Fitting a nanobody to a site of helices and an exposed strand

How can one binder satisfy oily side chains, scattered charges and an exposed stretch of backbone at once? That is the problem posed by this site on the CXXX repeat peptide modification system protein from Bacteroidales. Every structure and binding change described here is computed, and none is measured in a laboratory.

The target, possibly a single domain of the protein: MATKRIVGQVLPEERDEIQQLFERRNGLNELARIVTADNIELYEKLVKDLGETGTRFHQWWERMEQKYQWEGCDDSSWEINFNTCDIYLVGGQCDGCGA

The starting nanobody: QVQLQESGGGLVQPGGSLRLSCAASGFTLSDYFNYWVRQAPGEGREWVSVITPEDGHTYYADSVKGRFTIARDNVKNTLYLLMDSLKSDDTAVYYCAALSLKPSTSPSGGHWGQGTQVTVSS

Numbering is sequential along each chain and follows no antibody scheme. At the start, binder Phe33, Tyr35, Val50 and Tyr59 gather around Val47 on a target helix, while Pro107 in the binder's CDR3 loop rests against target Glu79, Ile80 and Phe82. Each trial mutates the working design, meaning the best binder so far.

Problem 1. Relative to the starting design, is the variant with p.Thr52Phe and p.Ser108Trp predicted to bind more tightly or more loosely?

Solution. More loosely, so neither mutation is kept. Binder Thr52 in CDR2 only grazes target Tyr43, and Ser108 in CDR3 grazes target Phe57, Trp61 and Trp78. Large rings may not fit beside these aromatic neighbours, but the variant has no reliable pose, and neither mutation can be singled out.

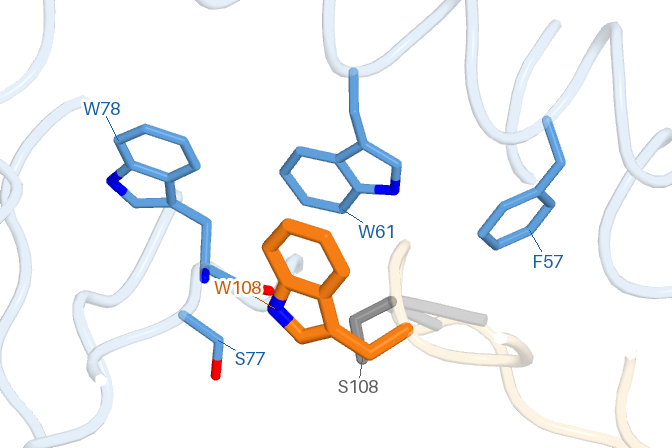
The p.Ser108Trp variant is laid onto the earlier pose near target Phe57, Trp61 and Trp78, with the old side chain gray, the new one orange and target residues blue. Only one of the repeated predictions is pictured each time, with dashes for its possible hydrogen bonds; the text goes by what most predictions agree on, which may be fewer bonds.

Problem 2. Does p.Leu99Asp gain or lose predicted affinity compared with the working design?

Solution. It loses predicted affinity and is dropped. Binder Leu99 in CDR3 lightly touches target Leu50, Gly51 and Gly54, whereas the variant cannot be placed confidently. This uncharged patch probably offers a carboxylate little in return for shedding water.

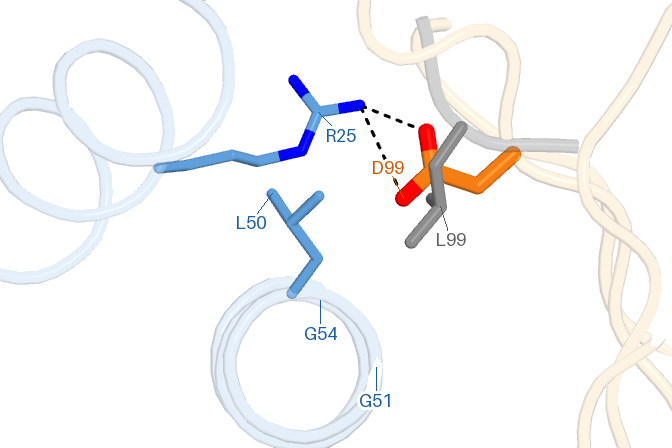
The p.Leu99Asp mutation is shown with target Arg25, Leu50, Gly51 and Gly54.

Problem 3. Is the p.Ser106Gly variant expected to bind worse than the working design?

Solution. No, it is expected to bind better, and it becomes the working design. Binder Ser106 in CDR3 brushes target Phe22, Arg25 and Glu79, while glycine brushes target Phe57, Trp61, Trp78 and Glu79. Binder Thr52 and Thr105 gain packing against target Tyr43 and Phe22, respectively. Glycine's flexibility may let the loop settle differently.

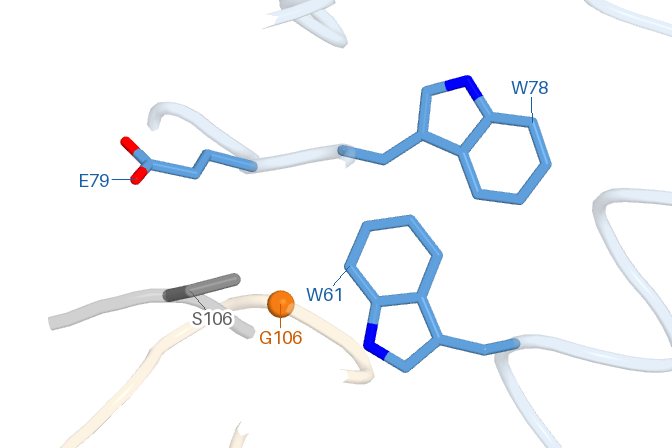
The p.Ser106Gly site is shown near target Trp61, Trp78 and Glu79, with the old binder laid onto the new pose.

Problem 4. True or false: p.Leu99Phe would cost some predicted binding.

Solution. True, predicted binding falls, and leucine stays. The ring presses against target Gly54, which leucine only skims. However, binder Tyr35 loses its packing on target Val47, and the backbones of binder Ser100 and Thr105 lose hydrogen bonds to target Asn29 and Trp61. The added bulk may displace its neighbours.

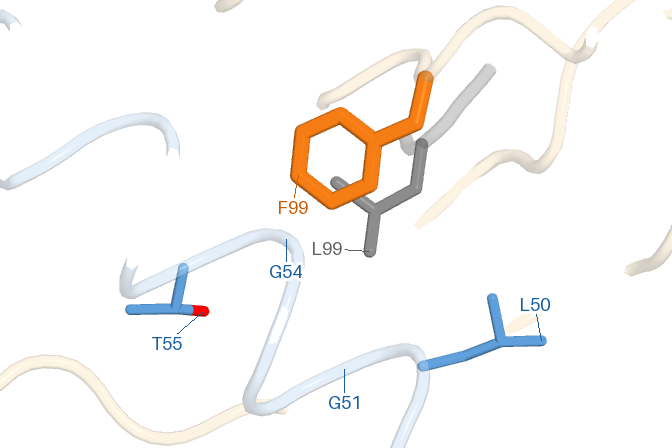
The p.Leu99Phe mutation is shown with target Leu50, Gly51, Gly54 and Thr55.

Problem 5. With p.Leu101Asn and p.Thr105Lys, is modelled binding tighter or looser?

Solution. Far looser in the prediction, so both are discarded. In the working design, binder Leu101 hydrogen-bonds through its backbone to target Arg33. Binder Thr105 lies against target Phe22 and Phe82 and hydrogen-bonds with target Trp61 and Ile80. A charged lysine may suit those rings poorly, but the variant has two changes and no dependable pose, so the cause stays open.

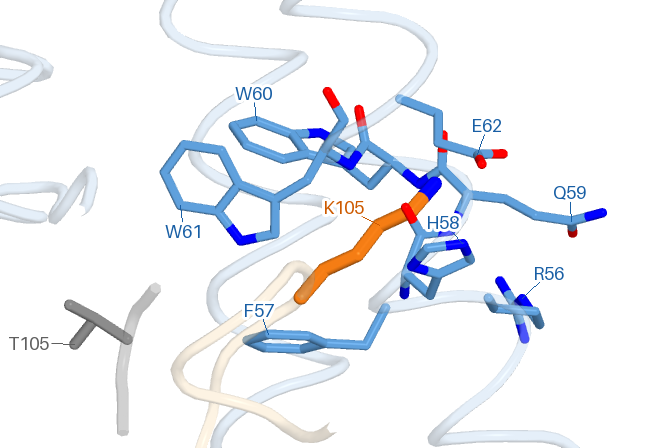
The p.Thr105Lys variant is laid onto the earlier pose, with target Arg56 through Glu62 drawn.

Problem 6. Explain whether p.Tyr59Arg gains or loses predicted affinity.

Solution. It loses predicted affinity and is set aside. Binder Tyr59 in CDR2 covers target Tyr43, Glu44 and Val47. Arginine keeps the last two, but both it and binder Phe33 lose contact with target Tyr43. Despite its positive charge, it forms no salt bridge with target Glu44.

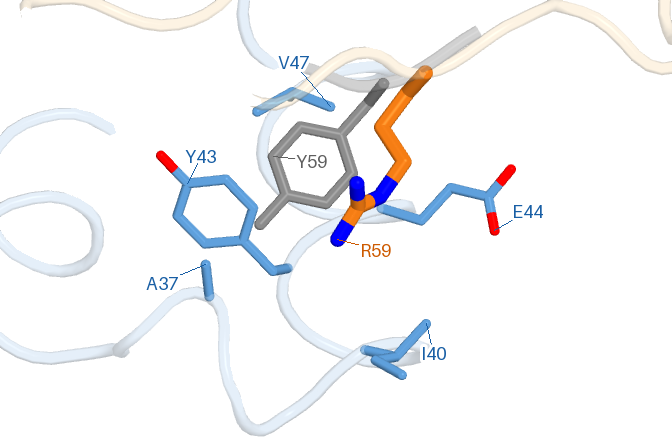
The p.Tyr59Arg mutation is shown with target Tyr43, Glu44 and Val47.

Problem 7. Is the variant with p.Thr105Ile and p.Gly106Ser predicted to bind worse?

Solution. No, it is predicted to bind far better, and both mutations carry forward. Binder Ile105 keeps threonine's contacts with target Phe22 and Phe82 and adds target Glu79. A backbone-to-backbone hydrogen bond with target Ile80 replaces threonine's hydrogen bonds, and the restored binder Ser106 bonds to the backbone of target Trp78.

Nearby, binder Leu101 gains packing on target Leu28 and Leu50, and binder Ser100 switches its backbone bond from target Asn29 to Arg25. Better alignment with the target strand may explain the gain, though neither mutation alone can take the credit.

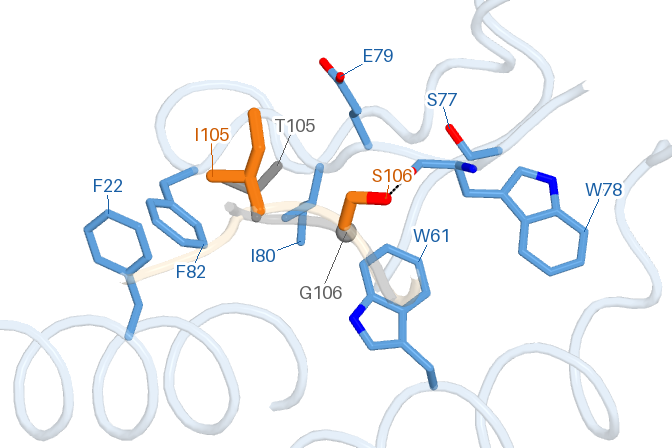
The p.Thr105Ile and p.Gly106Ser mutations are shown with target Phe22, Trp78, Glu79, Ile80 and Phe82.

Problem 8. True or false: p.Gly110Asp would weaken computed binding.

Solution. False; computed binding improves, and the mutation joins the working design. Binder Gly110 in CDR3 has no lasting contact, whereas aspartate forms a salt bridge with target Arg25. The charge pair apparently outweighs the packing lost between binder Phe33 and target Tyr43, and between binder Leu101 and target Leu28 and Asn29.

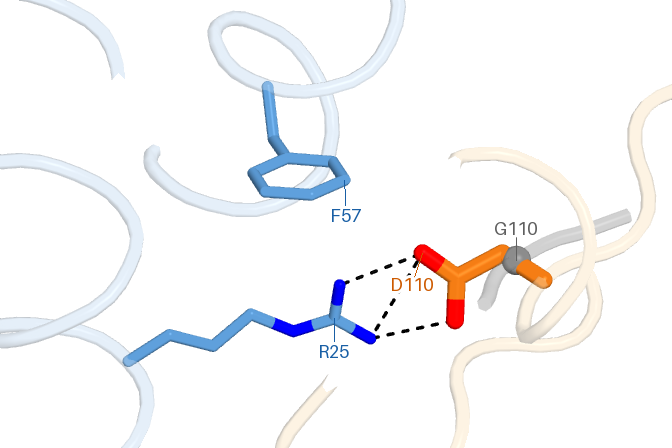
The p.Gly110Asp mutation is shown with target Arg25 and Phe57.

Problem 9. Is p.Ile105Thr predicted to make a tighter or a looser binder?

Solution. Neither; predicted affinity roughly matches the working design, which keeps isoleucine. Threonine retains the packing on target Phe22 and Phe82 and the backbone bond with target Ile80, and trades packing on target Glu79 for a hydrogen bond. Either branched side chain serves here, which cautions against crediting isoleucine alone for trial 7.

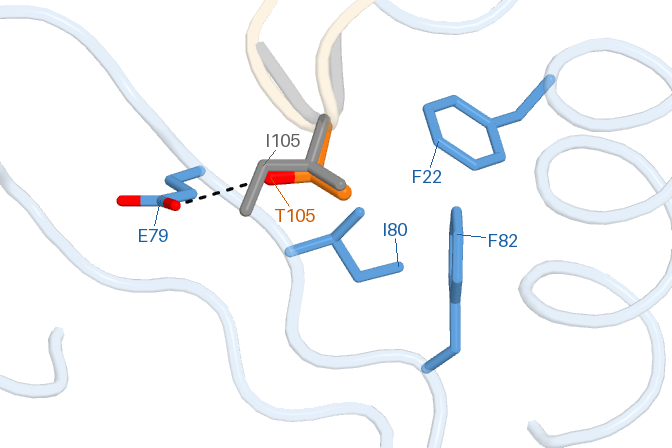
The p.Ile105Thr mutation is shown with target Phe22, Glu79, Ile80 and Phe82.

Problem 10. Does the variant with p.Ser100Pro and p.Pro107Ser gain or lose modelled affinity?

Solution. Neither; modelled affinity is about the same, and the pair is not adopted. Binder Pro100, having no amide hydrogen, loses serine's backbone bond to target Arg25. Binder Ser107 keeps proline's packing on target Trp61 and Trp78 and adds hydrogen bonds to the latter's backbone, while binder Ile105 loses its bond with target Ile80. The gains and losses seem to cancel.

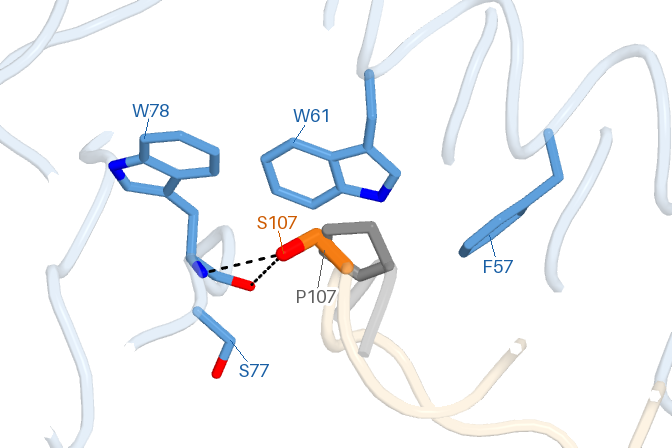
The p.Pro107Ser mutation is shown with target Phe57, Trp61, Ser77 and Trp78.

Problem 11. Made on the present working design, is p.Tyr59Arg expected to worsen binding?

Solution. No, expected binding is about equivalent, and tyrosine stays. Arginine again keeps target Glu44 and Val47 and gives up Tyr43, but now it hydrogen-bonds to the backbone of target Ala37. That bond, absent in trial 6, may compensate. A mutation's effect can depend on the rest of the binder.

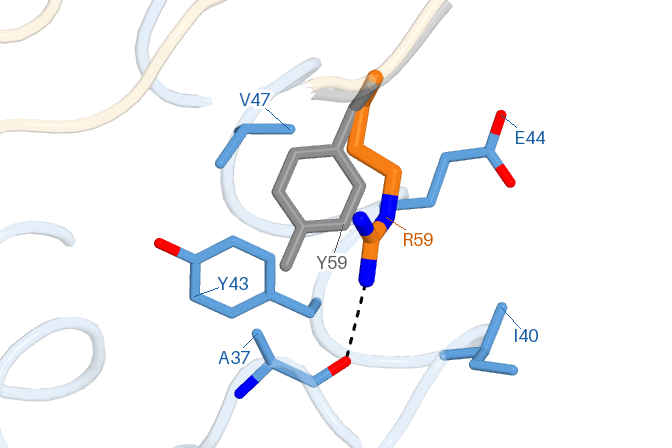
The p.Tyr59Arg mutation is shown with target Ala37, Tyr43, Glu44 and Val47.

Problem 12. True or false: p.Asp110Trp would cost some predicted binding.

Solution. True, the predicted loss is large, so aspartate remains. Tryptophan exchanges the salt bridge with target Arg25 for contact with target Gly54, and binder Ile105 loses its backbone bond with target Ile80. Together with trial 8, this suggests that a matching charge is worth more here than bulk.

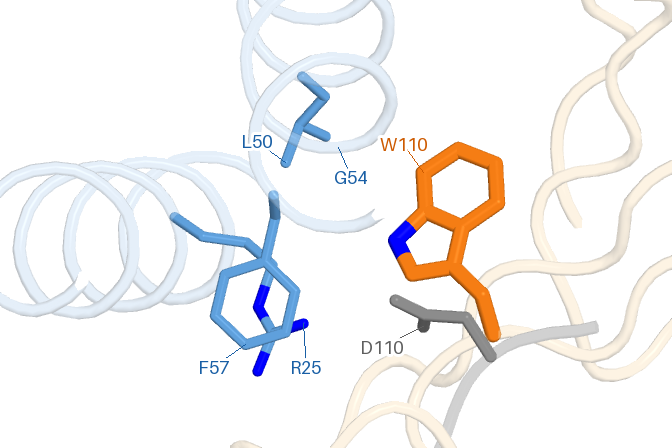
The p.Asp110Trp mutation is shown with target Arg25, Leu50, Gly54 and Phe57.

Problem 13. Is the p.Tyr35Ile variant modelled as a tighter or a looser binder?

Solution. It is modelled as much looser and is dropped. Binder Tyr35 in CDR1 lies against target Val47, Leu50 and Gly51 and hydrogen-bonds to the backbone at Val47 and Gly51. Isoleucine, shorter and without a hydroxyl, only skims target Gly51 and Thr55. CDR3 also loses contacts with target Arg25, Trp78 and Ile80.

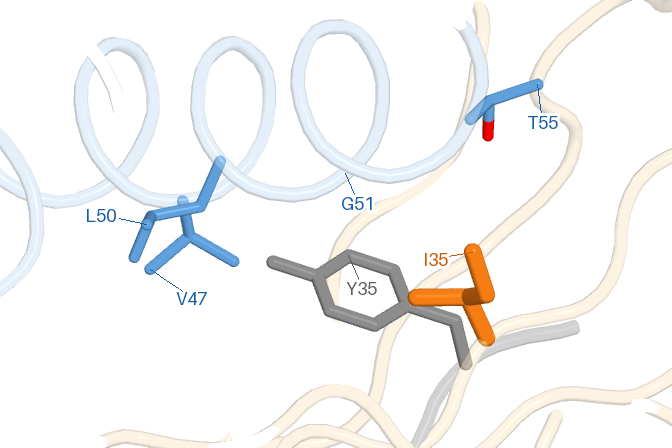
The p.Tyr35Ile mutation is shown with target Val47, Leu50, Gly51 and Thr55.

Problem 14. Explain whether p.Phe33Thr with p.Ser106Tyr gains or loses predicted affinity.

Solution. The pair loses a great deal of predicted affinity and is not kept. Binder Phe33 in CDR1 had rested on target Leu50, and binder Ser106 had bonded to the backbone of target Trp78. Shrinking one may remove packing and enlarging the other may crowd the strand, but there is no trustworthy pose to confirm either idea.

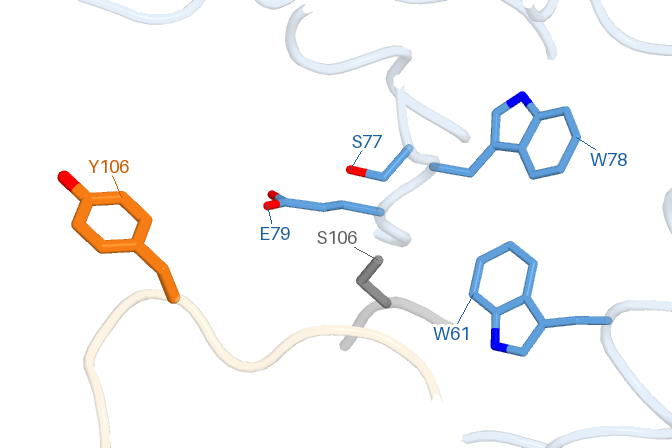
The p.Ser106Tyr variant is laid onto the earlier pose near target Trp61, Ser77, Trp78 and Glu79.

Problem 15. Is the p.Tyr35Met variant predicted to bind worse than the working design?

Solution. Yes, it is predicted to be worse, and tyrosine stays. Methionine packs against target Gly51 but lacks tyrosine's hydrogen bonds and its contacts with target Val47 and Leu50. New framework contacts, including a salt bridge from binder Arg45 to target Glu62, apparently do not make up the difference.

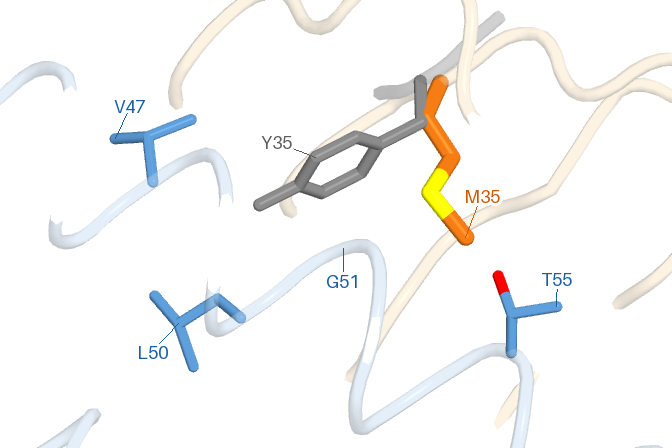
The p.Tyr35Met mutation is shown with target Val47, Leu50, Gly51 and Thr55.

Problem 16. True or false: p.Phe33Tyr with p.Tyr35Ser would reduce computed binding.

Solution. True, computed binding falls sharply, and both are discarded. Binder Tyr33 keeps target Leu50 and adds Val47, but binder Ser35 makes no persistent contact. Trials 13 and 15 make the loss of binder Tyr35 the likelier cause, although this pair does not isolate it.

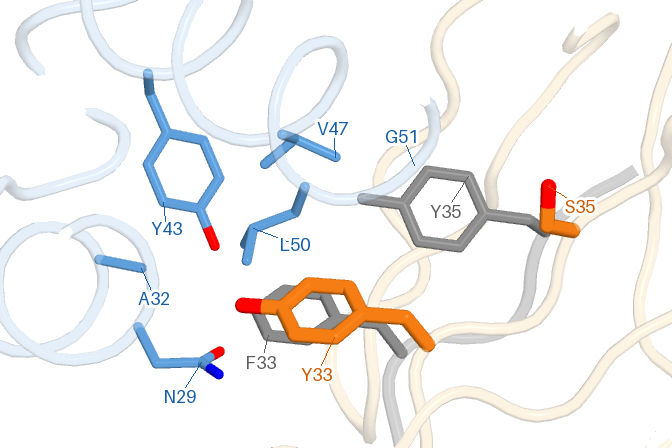
The p.Phe33Tyr and p.Tyr35Ser mutations are shown with target Tyr43, Val47, Leu50 and Gly51.

Problem 17. Does combining p.Ser100Gly and p.Ile105Thr raise or lower expected affinity?

Solution. Neither; expected affinity is roughly conserved, and the working design stands. Binder Gly100 keeps the bond to target Arg25, and binder Thr105 keeps the bond with target Ile80 and the packing on target Phe22 and Phe82. Both bonds use the binder's backbone, which probably explains why they survive.

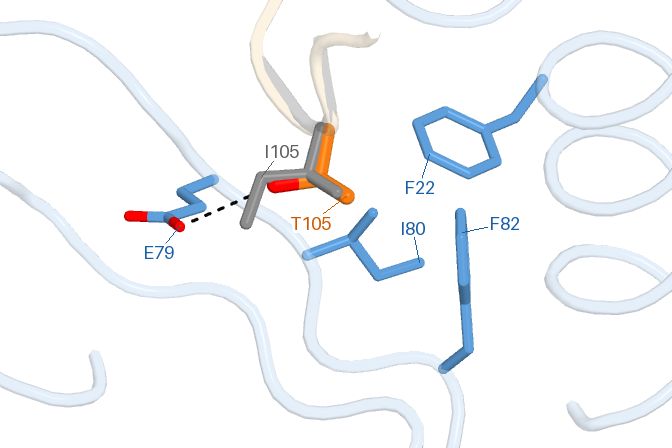
The p.Ile105Thr mutation is shown with target Phe22, Glu79, Ile80 and Phe82.

Problem 18. Explain whether p.Leu99Gln with p.Ile105Tyr gains or loses modelled affinity.

Solution. Modelled affinity drops steeply, so neither is kept. Binder Gln99 goes beyond leucine's light contacts, packing on target Arg25 and bonding to the backbone of target Leu50. Binder Tyr105 retains target Phe22, Ile80 and Phe82 but not Glu79. Meanwhile, binder Tyr35 loses its packing on target Val47 and Leu50. That disturbance may be the main cost, and either mutation could cause it.

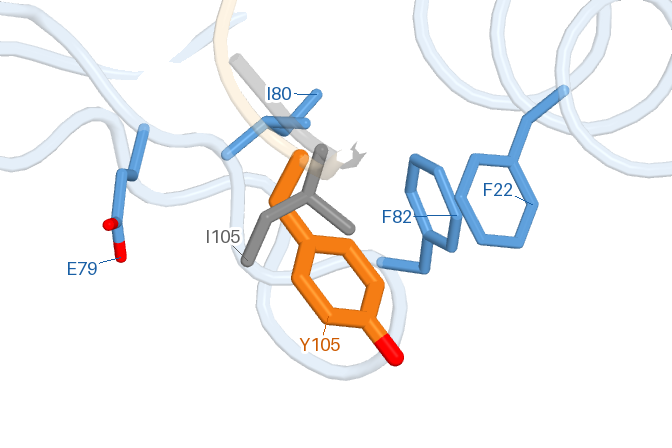
The p.Ile105Tyr mutation is shown with target Phe22, Glu79, Ile80 and Phe82.

Problem 19. Is the p.His57Met variant predicted to bind worse?

Solution. No, predicted binding is about equal, and histidine stays. Both side chains at this CDR2 position rest on target Ala37, whose methyl group probably asks little of a partner. Binder Pro103 gains contacts with target Arg25 and Asn29 without evident benefit.

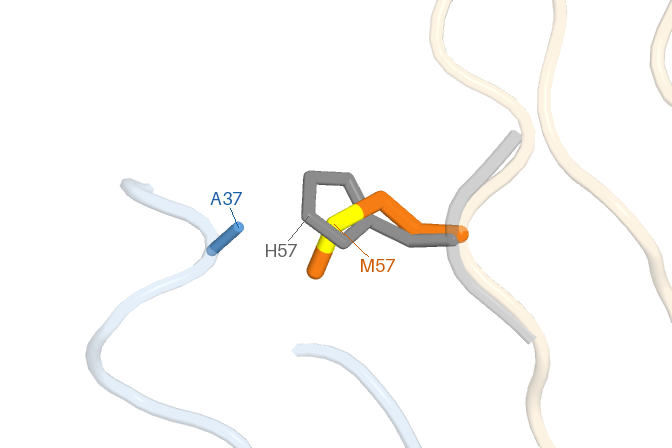
The p.His57Met mutation is shown with target Ala37.

The best design overall comes from trial 8 and is predicted to bind far better than the start, with a confidently modelled interface. Because binder position 106 returns to serine, it differs from the start only by p.Thr105Ile and p.Gly110Asp.

The final nanobody: QVQLQESGGGLVQPGGSLRLSCAASGFTLSDYFNYWVRQAPGEGREWVSVITPEDGHTYYADSVKGRFTIARDNVKNTLYLLMDSLKSDDTAVYYCAALSLKPSISPSGDHWGQGTQVTVSS

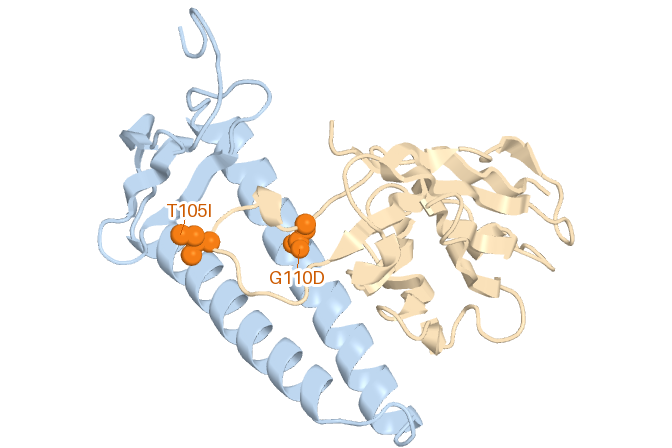
The whole final complex is shown with the target pale blue, the binder pale orange and the side chains that differ from the start as orange spheres.

For this target, the predictions favor tyrosine at binder position 35, where it both covers the target helix around Val47 and Gly51 and bonds to its backbone. They favor aspartate at binder 110 to pair with target Arg25, and a moderately sized aliphatic residue, leucine, at binder 99. Along the target strand, they favor isoleucine or threonine at binder 105, against target Phe22 and Phe82, with a small residue at binder 106. Binder positions 57, 100 and 107 tolerate the changes tried, while 59 accepts arginine in only one of two backgrounds.

The predictions argue against replacing binder Tyr35, putting a negative charge or a ring at binder 99, or trading the salt bridge at binder 110 for bulk. A new contact is best judged alongside the contacts it displaces.